# Fitting a minibinder to a Roadblock/LAMTOR2 domain

How can a small helical protein cover greasy side chains while satisfying the polar and charged groups among them? That problem is posed by a surface of strands and loops on our target, a Roadblock/LAMTOR2 domain-containing protein from Gammaproteobacteria.

Target sequence: MSNSIIAEIRSDIIKEEPCELICLHNGLIIALSASALGCYRDQASLRDPLGNGLLSFCALESEHRIRFQGGRCITTFSGGYVGLTDGKALLISPFKARLYPNNQDGLRGLNCLGELDLPEIDVL

Starting binder, 67 residues: SEEELKEIAEIVKKEPEEDPKYALTLAEVLAILNGFKLSEIVEEVKKISDSEKAKEFVELAQKAINQ

Backbone model:
């Protein structure tokens, strides 16, 4: 089976904010908090006080709460799909990631809550 | 079932018209969740669309199938 692009999903507290981290095999990290999606160059970039290494950013509506108690992931050749414990879903493709309010919407491409541009993931 | 496969193809068809690479990832996820081969979804999409974006989706999917 081919390697997926998602290497690890873990929780962390970054600058005093709980985050779910989706770590990709190419070293990029997608960080999801209640307030934002971000794509970071590497682990050190997550905590950089000047914002060096933040490659892409999407602010989220403040009324949403995301609980990070683990999630399940479906990995594919070109990307992956992350189900969060609060019911939200994140679909990660070669050029973008999209956050959806629930699994039904994510699997139908409906009601996207936020979109994040990614550096090209060279799987195709 | 054939009914489920046609429903999946309609969902995936909407995405190739905007972003064929995103549509590929969605098709792969739906195949896994519903117990289909990616090739089955691709063939159903070909039946309902012949646009340039759908052709790009098919080409990308073939690369994924060949992996």
């Amino acid at each position: 089976m081919s390697n997926s692009i998602i290497a690890e999903i873990r929780s962390d507290i970054i600058k005093e904010e709980p985050c779910e981290l989706i770590c990709l095999h190419n070293g990029l990290i997608i960080a999801l908090s209640a307030s934002a999606l971000g794509c970071y160059r590497d682990q050190a970039s997550l905590r950089d006080p000047l914002g060096n290494g933040l490659l892409s950013f999407c602010a989220l509506e403040s009324e949403h709460r995301i609980r990070f108690q683990g999630g399940r992931c479906i990995t594919t050749f070109s990307g992956g799909y992350v189900g969060l414990t609060d019911g939200k879903a994140l679909l990660i493709s070669p050029f973008k990631a999209r956050l959806y309010p629930n699994n039904q919407d994510g699997l139908r491409g409906l009601n996207c809550l936020g979109e994040l541009d990614l550096p090209e993931i060279d799987v195709l | 079932s054939e009914e489920e496969l046609k429903e999946i193809a309609e969902i995936v068809k909407k995405e190739p018209e905007e972003d064929p690479k995103y549509a590929l990832t969605l098709a792969e996820v739906l195949a896994i969740l519903n117990g289909f081969k990616l090739s089955e979804i691709v063939e159903e999409v070909k039946k309902i669309s012949d646009s340039e974006k759908a052709k790009e989706f098919v080409e990308l999917a073939q690369k994924a199938i060949n992996q």

Every structure and binding verdict here is predicted from a modelled interface, not measured. Each candidate is made from, and compared with, the working design, initially the starting binder. Changes carry forward only where stated.

## E28→L + V29→L + L30→F

On the binder's second helix, E28 hydrogen-bonds to target T76, S78 and the backbone of F77 and S78. Binder V29 touches target Y81, and L30 meets target L107. Does this candidate bind more tightly?

Result: No; predicted binding is far weaker, with no reliable placement. Leucine cannot replace glutamate's hydrogen bonds, though any of these changes could contribute.

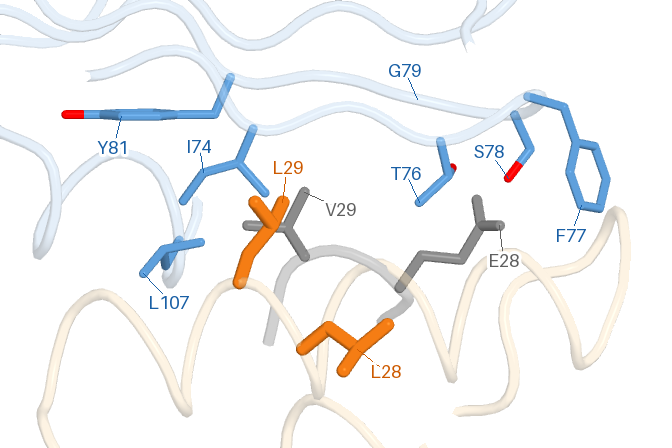
V29→L and E28→L (old side chains gray, new orange) near target T76, S78 and Y81 (blue). Here and below, any dashes link polar atoms that lie close in one sampled model; a bond that most other predictions lack is treated as absent in the text.

## I11→M + T25→L + V29→Y

Binder I11, on the first helix, touches target R108. Second-helix T25 hydrogen-bonds to target S78 and lies against G79, L91 and S93, while binder V29 meets target Y81. Do these changes raise binding?

Result: They don't; they lower it sharply in the prediction, leaving the pose uncertain. Larger side chains may crowd the target's strands.

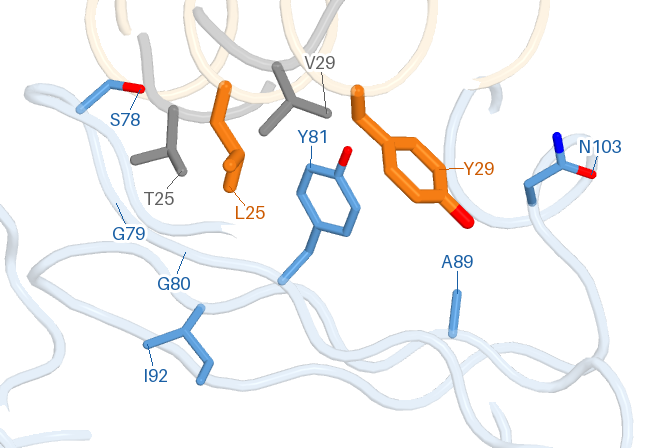
T25→L and V29→Y beside target S78, G79 and Y81.

## L26→E + E28→A + L33→Y

Along the binder's second helix, L26 covers target L91 and L107, E28 bonds to the target's T76–S78 loop, and L33 touches target I74 and L107. Should we worry about binding?

Result: Yes, it is predicted to worsen greatly, and no convincing complex emerges. Burying a charge and losing hydrogen bonds are both plausible costs.

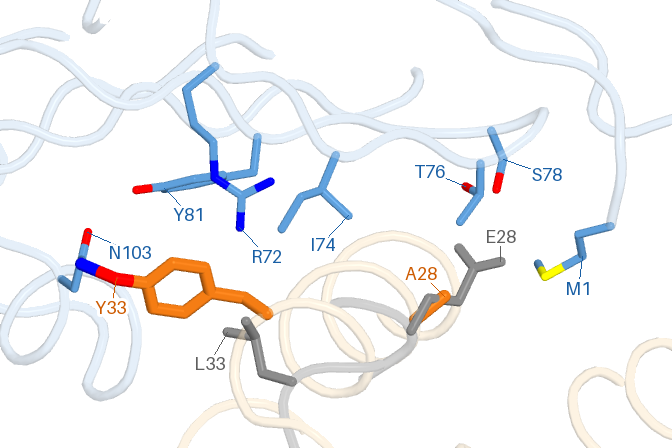
L33→Y and E28→A near target I74, T76 and S78.

## E28→D

Binder E28 reaches the backbone of target F77 and S78. Is aspartate good or bad for binding?

Result: Bad; predicted binding falls steeply, without a dependable pose. Aspartate keeps the charge but is one carbon shorter, suggesting that reach matters.

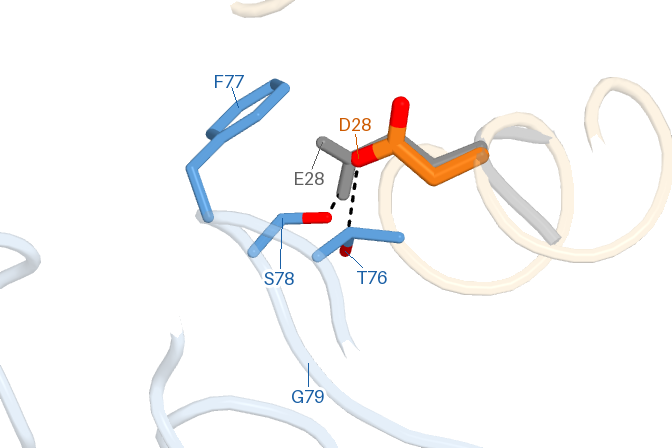
E28→D beside target T76, F77 and S78.

## E28→R

Binder E28 both hydrogen-bonds to and rests against target T76 and F77. Does arginine give tighter binding?

Result: No; modelled binding is much weaker and the placement unresolved. Long and positive, arginine probably suits backbone NH groups poorly, since it too donates hydrogen bonds.

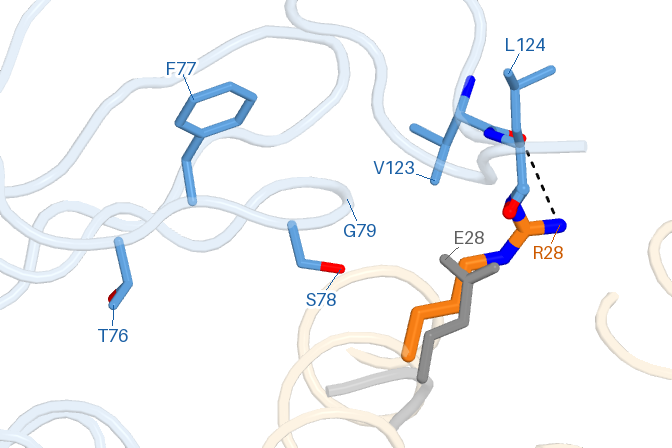
E28→R near target T76, S78 and L124.

## L24→D + L30→Y + Q67→Y

Second-helix L24 touches target S78 and L124, binder L30 meets target L107, and the binder's terminal Q67 rests on target F77. Does this combination raise binding?

Result: It doesn't; expected binding drops heavily. With no trustworthy pose, contacts cannot explain why, though both leucines give way to more polar groups.

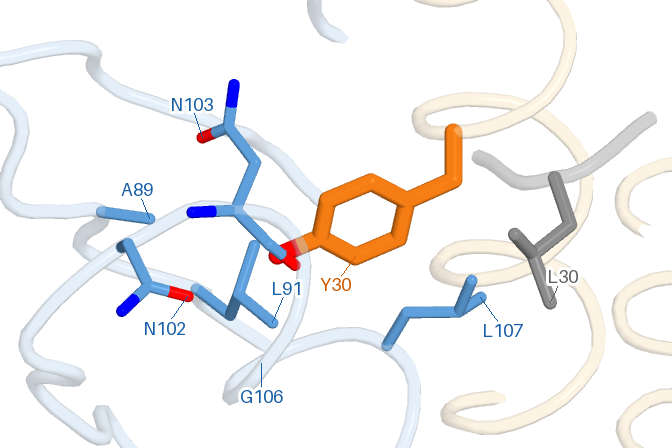
L30→Y near target L91, N103 and L107.

## D19→Y + T25→L + E28→N

D19, in a binder loop, forms a salt bridge with target K96. Binder T25 and E28 both hydrogen-bond to target S78. Could these changes wreck binding?

Result: Yes, a severe loss is predicted, with no settled arrangement. Disturbing several polar attachments together may be responsible.

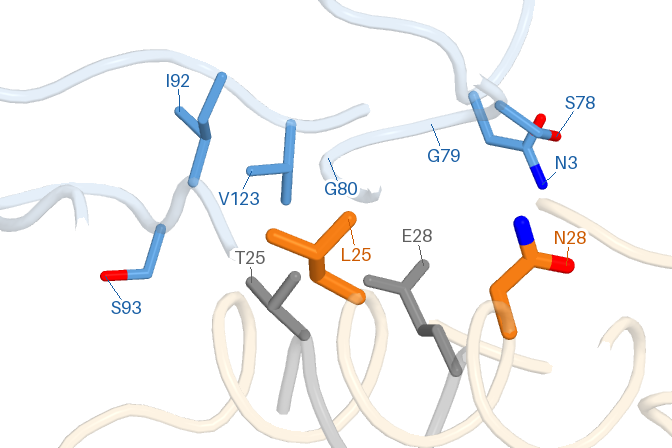
T25→L and E28→N beside target S78, G79 and S93.

## E28→H + L33→V + Q67→M

Binder E28 holds the target's T76–S78 loop, L33 touches target I74 and L107, and Q67 meets target F77. Good or bad for binding?

Result: Bad, by a wide computed margin, and the docking is uncertain. Losing glutamate could suffice, but histidine's effect is not isolated.

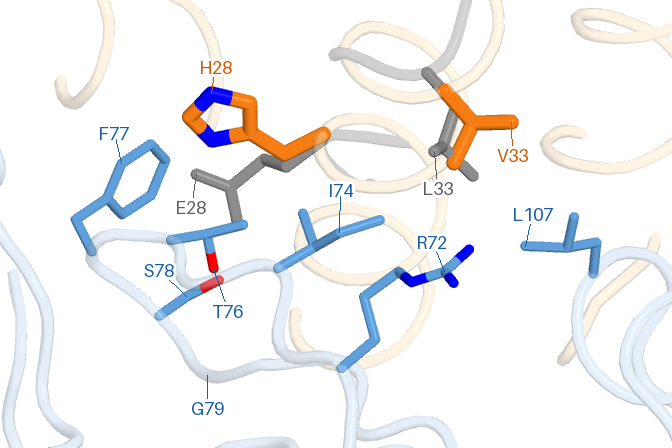
E28→H and L33→V near target I74, T76 and S78.

## E28→Q

Binder E28 presents its carboxylate to target T76, F77 and S78. Does the glutamine version bind more tightly?

Result: No; predicted binding is far weaker, with no credible pose. Glutamine preserves length, so the loop apparently also needs a charged hydrogen-bond acceptor.

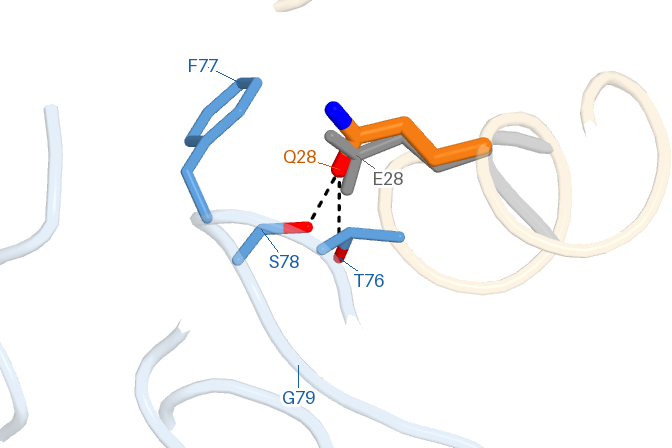
E28→Q beside target T76, F77 and S78.

## I11→V + D19→P + L30→K

Binder I11 touches target R108, D19 pairs with target K96, and L30 covers target L107. Do these replacements raise binding?

Result: They don't; computed binding plunges, and new contacts cannot be assigned. Proline cannot form the salt bridge, and lysine may sit poorly on a greasy patch.

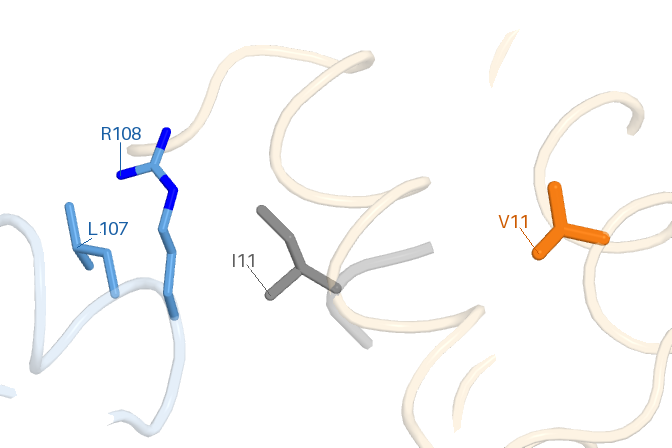
I11→V, overlaid on the working design's pose, near target L107 and R108.

## Y22→L + T25→I + I65→A

Second-helix Y22 lies across target L91, S93, K96 and R98 and hydrogen-bonds to Y100. Binder T25 bonds to target S78, while fourth-helix I65 has no lasting target contact. Is there cause for concern?

Result: Yes, binding is predicted to suffer badly, with no clear placement. Losing the ring or threonine's hydroxyl might explain it.

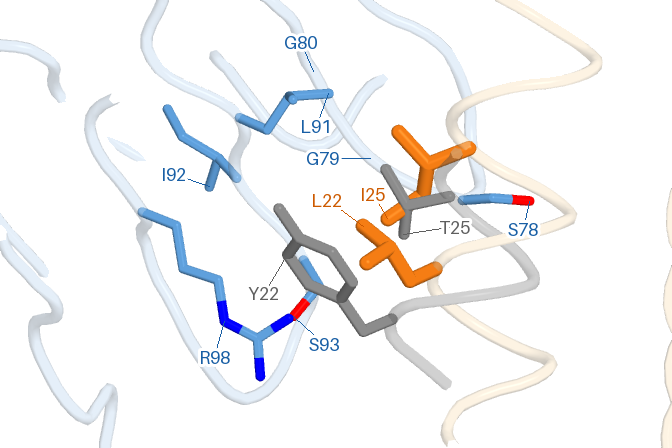
T25→I and Y22→L near target S78, L91 and R98.

## I11→Q + E15→S + L24→Y

On the binder's first helix, I11 touches target R108 and E15 pairs with target R98. Binder L24 meets target S78 and L124. Good or bad for binding?

Result: Neither; predicted binding is about the same, and the working design stays. Binder Y24 keeps leucine's partners, Q11 grazes target L107 and R108, and S15 makes no persistent contact. Binder D19 gains contact with target F95 but loses its salt bridge, while Y22 and T25 lose packing against target S93 and L91, respectively. These contacts seem dispensable, unless gains mask losses.

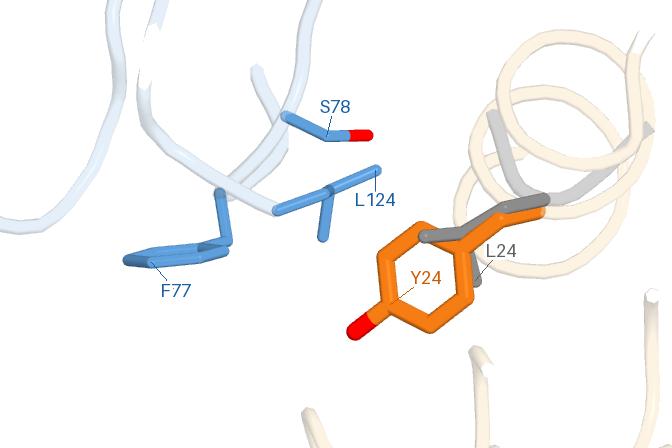
L24→Y beside target F77, S78 and L124.

## T25→W

Binder T25 hydrogen-bonds to target S78 and nestles against G79, L91 and S93. Does tryptophan tighten binding?

Result: No; modelled binding is much weaker, without a reliable pose. The bulky ring probably cannot fit, and it lacks threonine's hydroxyl.

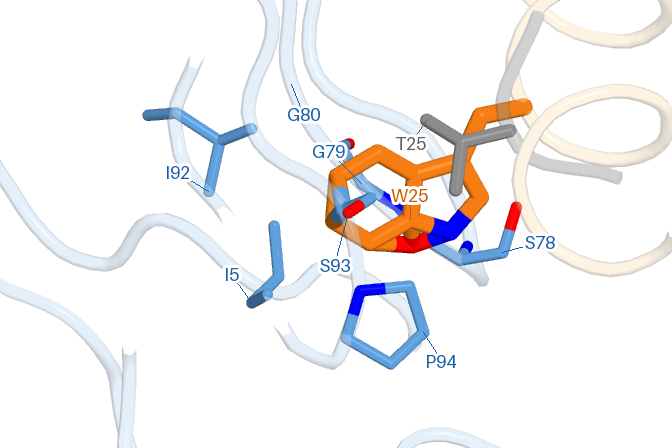
T25→W near target S78, G79 and S93.

## K21→F

Second-helix K21 lies against target P94, F95 and L124 and forms a salt bridge with E120. Does phenylalanine raise binding?

Result: It does, in the prediction, and K21→F joins the working design. Binder F21 keeps the nonpolar partners without the salt bridge. A ring likely covers this greasy patch better than flexible lysine.

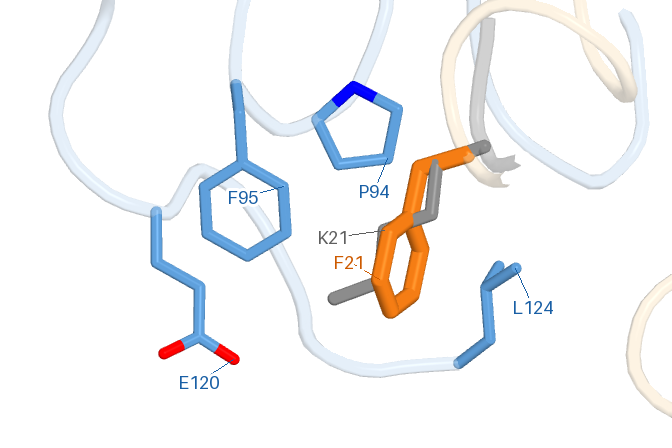
K21→F among target P94, F95, E120 and L124.

## E28→S

Binder E28 still hydrogen-bonds to the target's T76–S78 loop. Should serine worry us?

Result: Yes, predicted binding is far worse. Binder S28 merely touches target T76, apparently too short to reproduce the bonds. Elsewhere, binder L24 and L33 gain packing and T25's backbone bonding shifts, but V29 loses target L91 and N34 loses its hydrogen bond to target R108.

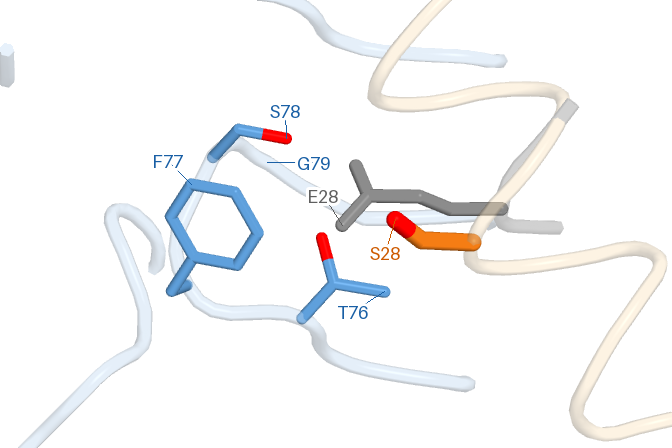
E28→S beside target T76, F77 and S78.

## I8→Y + T25→N + V29→H

First-helix I8 brushes target R108, binder T25 bonds to target S78, and V29 covers target Y81 and L91. Good or bad for binding?

Result: Bad; the predicted loss is large and the pose doubtful. Binder positions 25 and 29 may need their compact, branched shapes.

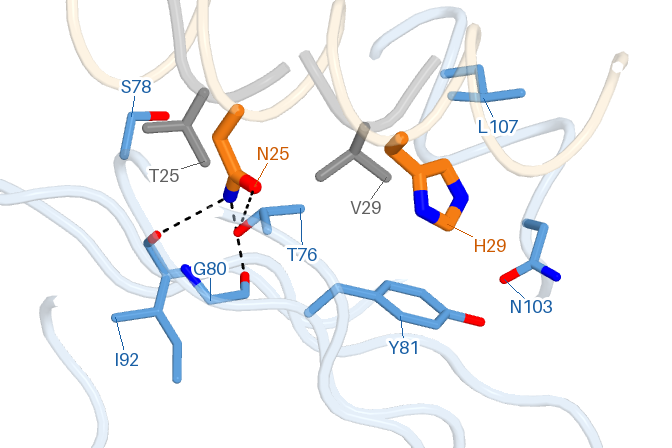
T25→N and V29→H near target S78, Y81 and L107.

## P16→I + Y22→F + L33→E

First-helix P16 has no stable target contact. Binder Y22 spans target L91, S93, K96 and R98 and bonds to Y100, while binder L33 now touches target I74 and Y81. Does this candidate bind more tightly?

Result: Yes, tighter binding is predicted, and all three changes enter the working design. Binder F22 retains the packing without the hydrogen bond, and I16 makes no steady contact. Binder E33 keeps target I74 and adds a salt bridge to R72. That pairing may help, but no change can be credited alone.

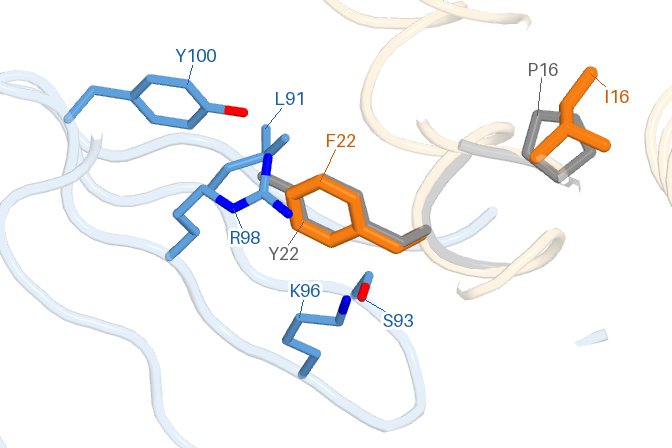
Y22→F and P16→I with target K96, R98 and Y100.

## F22→L

Binder F22 rests on target L91, S93, K96 and R98. Does leucine raise binding?

Result: It doesn't; predicted binding falls, so F22 stays. Binder L22 keeps the same partners and L26 gains target L107, but binder E18 loses its salt bridge to target K96, and D19 its packing there. A flat ring probably covers this surface more fully.

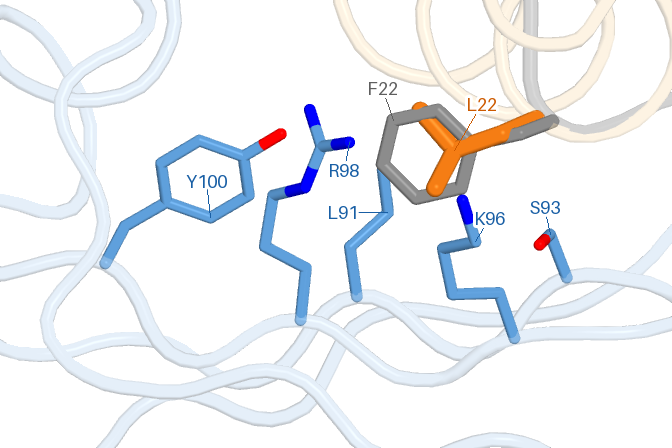
F22→L beside target L91, S93, K96 and R98.

## What this target wants

The best design carries P16→I + K21→F + Y22→F + L33→E and is predicted to bind far better than the start.

Final sequence: SEEELKEIAEIVKKEIEEDPFFALTLAEVLAIENGFKLSEIVEEVKKISDSEKAKEFVELAQKAINQ

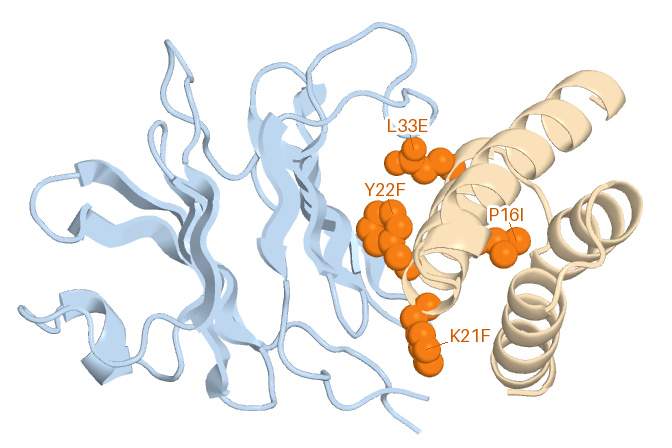
The final complex, with the target pale blue, the binder pale orange and changed side chains as orange spheres.

The predictions favor an interface carried by the binder's second helix. Keep glutamate at 28 for the target's T76–S78 loop, and small, hydroxyl-bearing threonine at 25. Place phenylalanine at 21 against target P94, F95 and L124, and an aromatic ring at 22 across the strands.

Less certainly, since these positions changed only in combinations, the predictions favor aliphatic residues at binder 26, 29 and 30, and glutamate at 33 beside target R72. Binder positions 11, 15 and 24 appear more forgiving. Avoid altering the length or charge at 28, adding bulk at 25, or trading the ring at 22 for leucine.